Engineer: The target is elongation factor P from Bacteria candidate phyla, possibly just one domain: MASFTDQIKKDMYIKIDGSVYLVTDRRYKTQGRQGGLIIFGAKNIETGQLINQTVKAGTKFEEVETSYSEMQYLYVDGESAYFMNTSTYETIPVNLEMIGDYAQYLKEGDKYLVMFYEGKPVNLRKNSTVELKVVESVDAVKGDTANSATKIVTTETGYKVKVPLFIKQGDVLVINTETGEYSGRA

The starting design is a 63-residue minibinder: MDEEKRELREFLEEVAGLLGDPVKELFEKIEREMKNGTLTPKKMRRYFRVLRIMRKAYEEKNQ

How does it sit?

Analyst: All structures and outcomes here are computed, with no experimental test behind them. Binder helix 3 lies across the target's strands, placing Val50, Ile53 and Met54 on a patch that includes Leu74, Tyr75 and Met84. Binder Leu19, Pro22 and Tyr58 gather around target Tyr89. Salt bridges link binder Lys29 and Arg46 to target Asp77, and binder Arg49 to target Glu108. Every residue numbered above 63 is the target's.

Engineer: Each round modifies the best design so far, the template. What does K29H+R46K+K61M do?

Analyst: Predicted binding is much weaker. Lys46 still touches target Tyr75 but loses arginine's salt bridge to Asp77 and hydrogen bond to the Val76 backbone. His29 trades the other Asp77 bridge for a hydrogen bond, and Met61 only rests against Ser87, whose backbone lysine bonded. These polar losses probably add up.

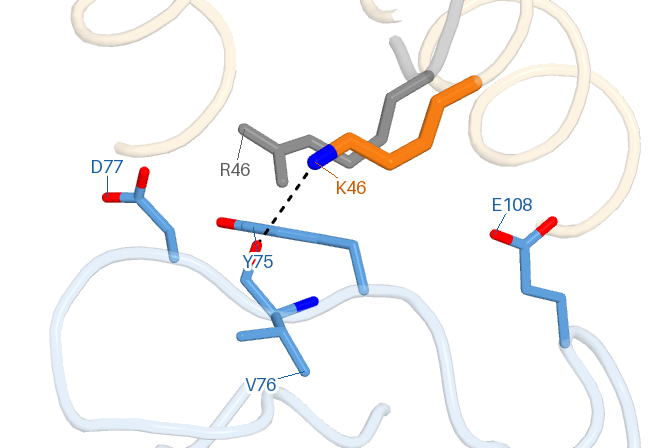
R46K beside target Tyr75, Val76 and Asp77, with the old side chain gray, the new one orange and target residues blue. Only one of the repeated predictions is pictured each time, with dashes for its possible hydrogen bonds; the description keeps to bonds found in a majority of the models.

Engineer: And K29E+Y58H?

Analyst: That pair is computed to be unfavorable. Glu29, on helix 2, loses the bridge to Asp77, whose charge it now shares, and the smaller His58 hardly reaches Tyr89. Either loss could be responsible.

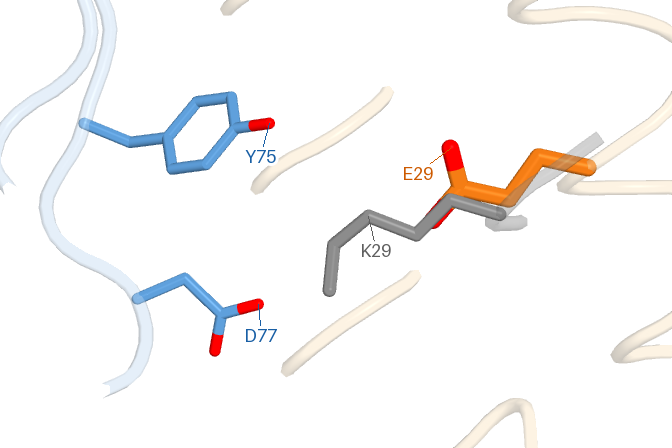
K29E with target Tyr75 and Asp77.

Engineer: What about R49Y+Y58D+K61R, all on helix 3?

Analyst: The modelled interface deteriorates sharply. Tyr49 gives up the Glu108 salt bridge for contact with Leu74 and a bond to the Gly109 backbone. Asp58 only grazes Tyr89, while Arg61 keeps the Ser87 bond. Binder Lys29 also loses its bridge, and the new contacts apparently cannot compensate.

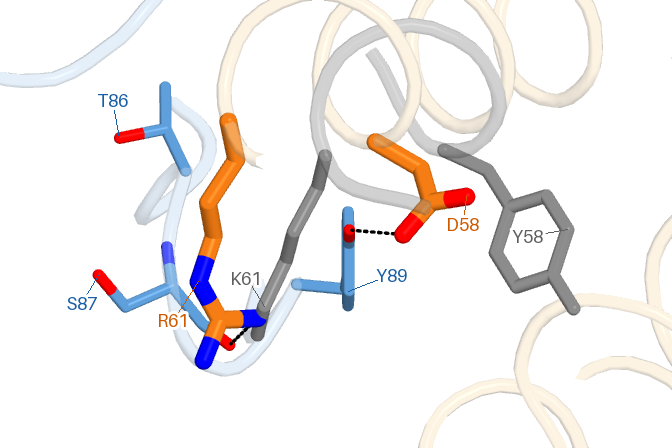
K61R and Y58D near target Thr86, Ser87 and Tyr89.

Engineer: How does A57T+K61N fare?

Analyst: Predicted binding is stronger, and this becomes the template. Ala57, late in helix 3, scarcely met the target, whereas threonine hydrogen-bonds to Gln72 and nestles against Met84 and Thr86. Asn61 exchanges the Ser87 bond for bonds to Tyr89 and the Thr86 backbone. Short polar side chains seem to suit this loop edge, though neither substitution can be credited alone.

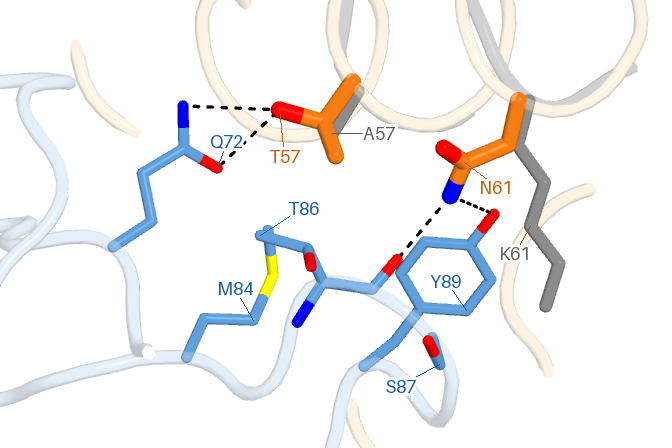
A57T and K61N among target Gln72, Met84, Thr86, Ser87 and Tyr89.

Engineer: On that template, what comes of P22N+T57M?

Analyst: It is predicted to be strongly deleterious. Met57 still touches Met84 and Thr86 but lacks the hydroxyl that bonded Gln72. Asn22 adds contacts with Thr88 and Glu90, so any cost there may lie in losing proline's rigidity early in helix 2.

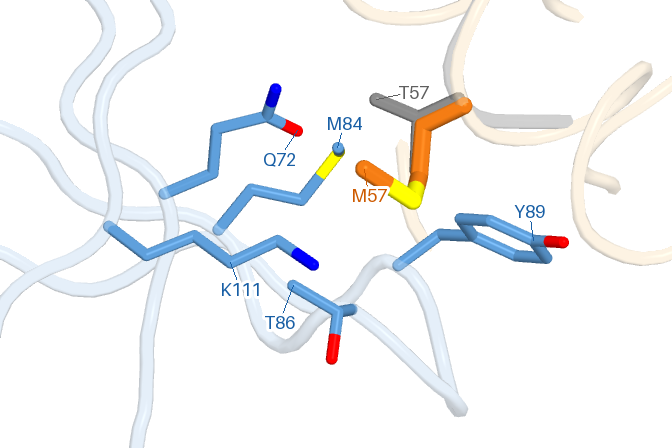
T57M with target Gln72, Met84, Thr86 and Tyr89.

Engineer: And L19V+K43Y+R46H?

Analyst: Predicted binding is far weaker. His46 keeps Tyr75 and reaches Glu108, but its short, mostly neutral side chain lets go of Val76 and Asp77, a plausible cause. Lys43 only brushed Asp77, and Tyr43 finds no lasting partner. Val19, on helix 1, meets Tyr89 as leucine did.

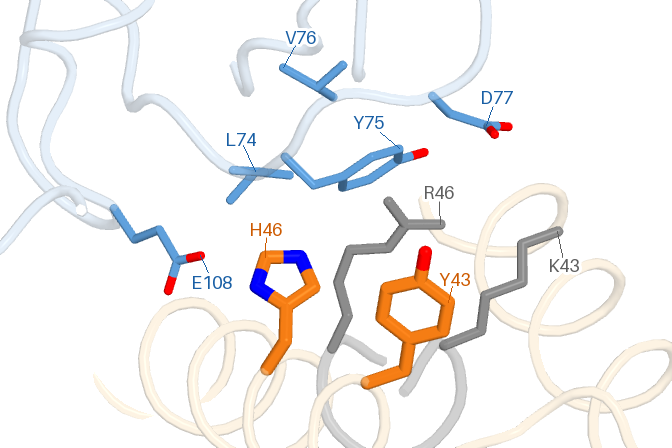
R46H and K43Y near target Tyr75, Val76, Asp77 and Glu108.

Engineer: What happens with L19V+N62F?

Analyst: This round is computed to be highly unfavorable. Val19 retains Tyr89, while Phe62 loses asparagine's marginal touch on that ring. Binder Ile53 slips off Gln72 as Thr57 gains packing. The contacts do not explain so large a drop.

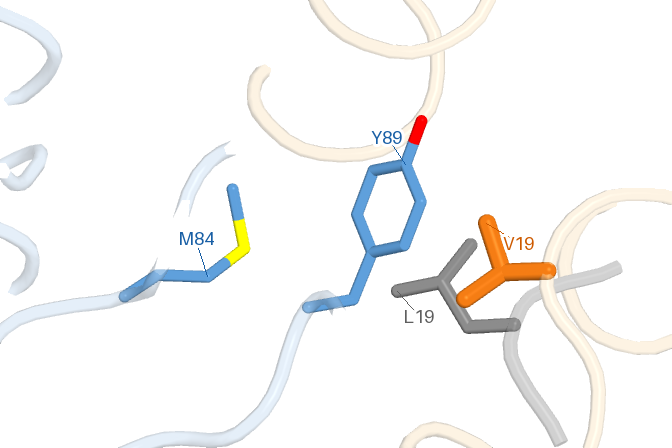
L19V beside target Met84 and Tyr89.

Engineer: How about L12A+L19V+R46K?

Analyst: The modelled interface deteriorates. Lys46 again holds Tyr75 without bonding to Val76 or Asp77, and Val19 stays on Tyr89. Neither leucine nor alanine at position 12 steadily meets the target, so any effect there is presumably through the binder's fold.

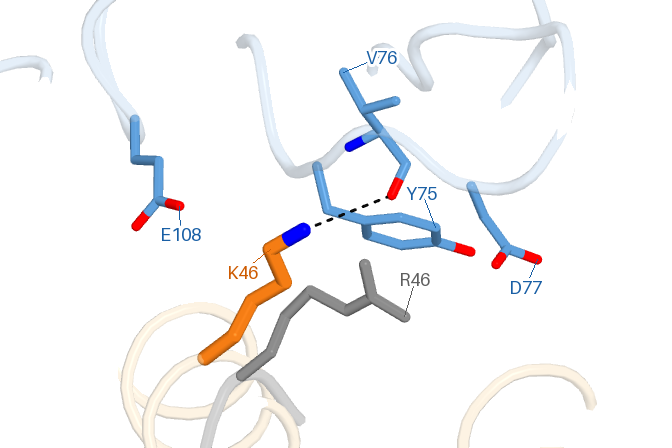
R46K with target Tyr75, Val76, Asp77 and Glu108.

Engineer: What does P22H+R46E+V50Q give?

Analyst: Much weaker predicted binding. Glu46 puts a negative charge beside Asp77, and both original bridges to that residue vanish. Polar Gln50 keeps Leu74 but leaves Tyr75, while His22 stays against Tyr89. New bridges from binder Lys42 to Asp77 and Arg52 to Glu108 seem insufficient to offset the likely repulsion and lost packing.

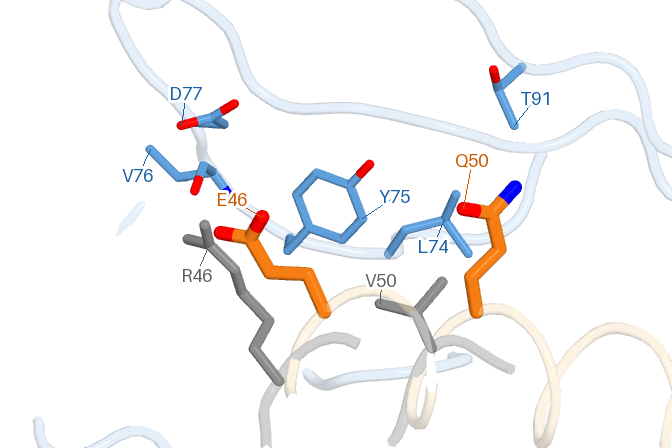
R46E and V50Q near target Leu74, Tyr75, Val76 and Asp77.

Engineer: And P22Y+R46W+N61Y?

Analyst: That set is predicted to be severely deleterious. The binder has no reliable placement, so new contacts cannot be described. Three bulky aromatics replace a compact proline and two hydrogen-bonding residues, and may simply not fit.

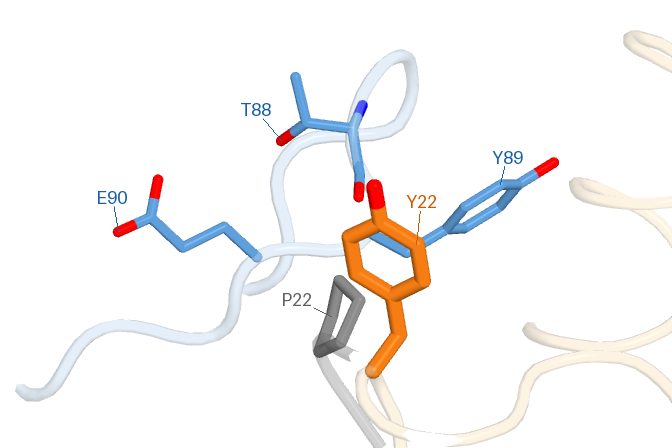
P22Y with target Thr88, Tyr89 and Glu90.

Engineer: What is the effect of L19D+K29I?

Analyst: The modelled interface deteriorates greatly. Asp19 nearly loses Tyr89, where leucine offered a nonpolar surface, and Ile29 cannot bridge to Asp77. Each substitution appears chemically mismatched to the old residue's partner.

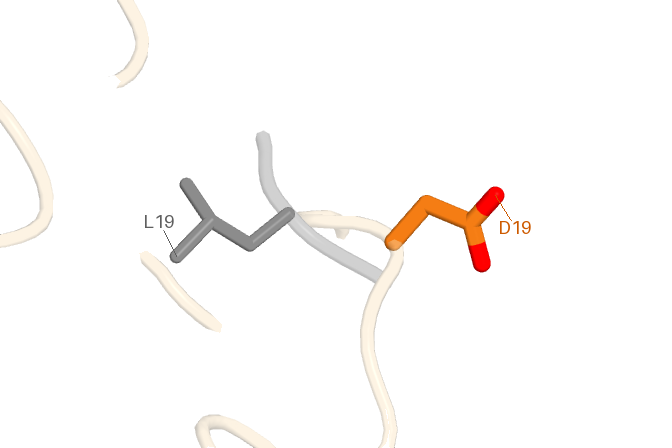
L19D, with the old binder overlaid on the new pose and no target residue near enough to draw.

Engineer: How does A16Y+R46K+V50A turn out?

Analyst: It is computed to be favorable, and all three substitutions join the template. This time Lys46 preserves arginine's contacts with Tyr75, Val76 and Asp77. Ala50 keeps Tyr75 but releases Leu74, and position 16 has no stable target contact before or after. Perhaps a smaller residue one helical turn away lets lysine reach its partners, but the contacts do not establish the source of the gain.

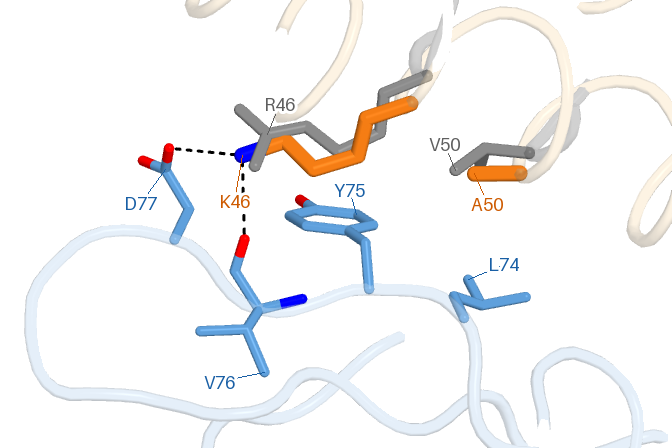
R46K and V50A beside target Leu74, Tyr75, Val76 and Asp77.

Engineer: From there, what about E33A+A50S+T57V?

Analyst: Predicted binding becomes far weaker. Val57 has threonine's shape and keeps its packing, but cannot hydrogen-bond to Gln72. Ser50 swaps contact with Tyr75 for a bond to the Leu74 backbone. Ala33 removes a negative charge near Asp77, yet any relief appears outweighed.

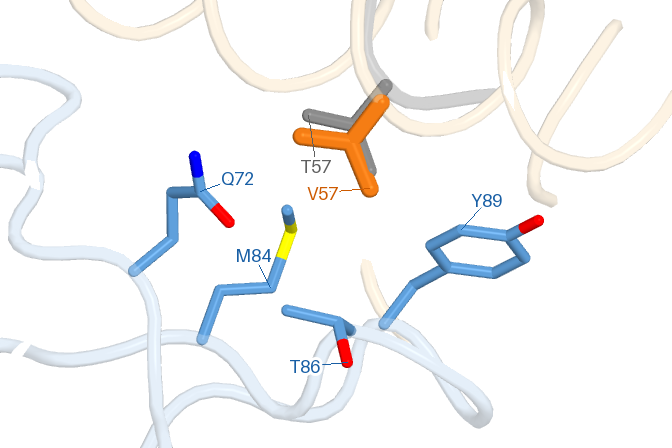
T57V among target Gln72, Met84, Thr86 and Tyr89.

Engineer: And A50F+I53T+M54Y?

Analyst: The combination is computed to be very unfavorable, and no dependable pose emerges. In the template these helix 3 residues cover target Leu74, Tyr75 and Met84, with Ile53 also reaching Gln72, Glu108 and Gly109. Two large rings may crowd that patch, while threonine offers less nonpolar surface.

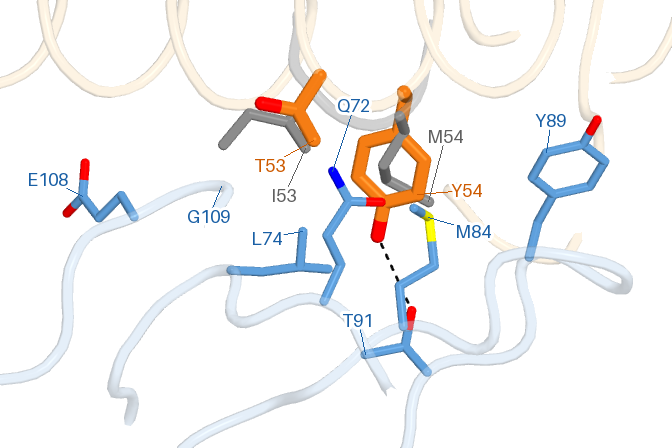
I53T and M54Y with target Gln72, Leu74, Met84, Glu108 and Gly109.

Engineer: What does L19V+V23I do?

Analyst: It is predicted to be neutral, so the template stays. Val19 maintains contact with Tyr89, and Ile23 just skims that ring, where valine had no steady partner. Since Val19 is tolerated here, the earlier drops involving it may owe more to the accompanying substitutions, although the template differed.

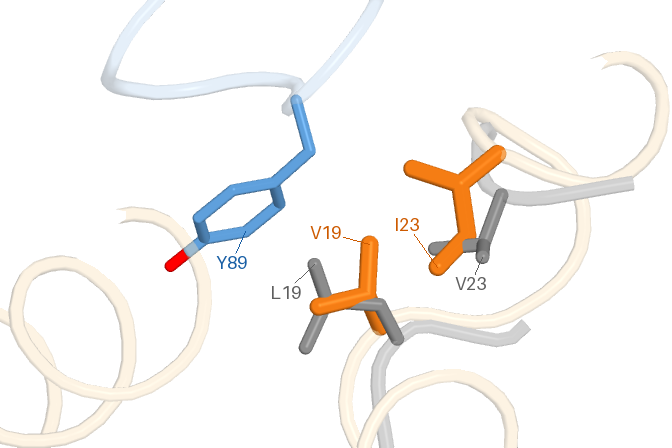
L19V and V23I beside target Tyr89.

Engineer: Which design is best overall?

Analyst: The one carrying A16Y+R46K+V50A+A57T+K61N, with a confidently modelled interface and much stronger predicted binding than the start: MDEEKRELREFLEEVYGLLGDPVKELFEKIEREMKNGTLTPKKMRKYFRALRIMRKTYEENNQ

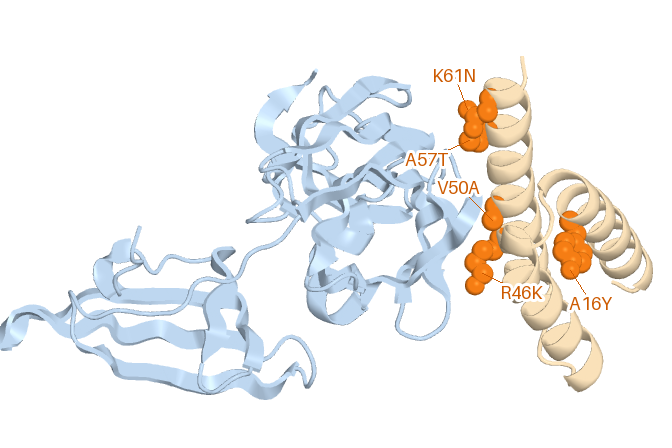
The whole final complex, with the target pale blue, the binder pale orange and side chains that differ from the start as orange spheres.

Engineer: What does this target want from a binder?

Analyst: Substitutions came in groups, so individual preferences are inferences. The predictions favor a nonpolar center, with binder Ala50, Ile53 and Met54 over target Leu74, Tyr75 and Met84, and binder Leu26 and Tyr47 also against Tyr75. Target Tyr89 suits nonpolar or aromatic neighbors: leucine or valine at binder position 19, Pro22 and Tyr58.

Around that center, they favor positive charges at binder positions 29 and 46 for target Asp77, and at 49 for Glu108. Lysine at 46 makes its bridge only in the design background containing Tyr16 and Ala50. Short hydrogen-bonding residues complete the face, Thr57 for target Gln72 and Asn61 for Thr86 and Tyr89.

They disfavor acidic or uncharged replacements at 29 and 46, aspartate beside target Tyr89, loss of the hydroxyl at 57, and several bulky aromatics introduced into the interface together.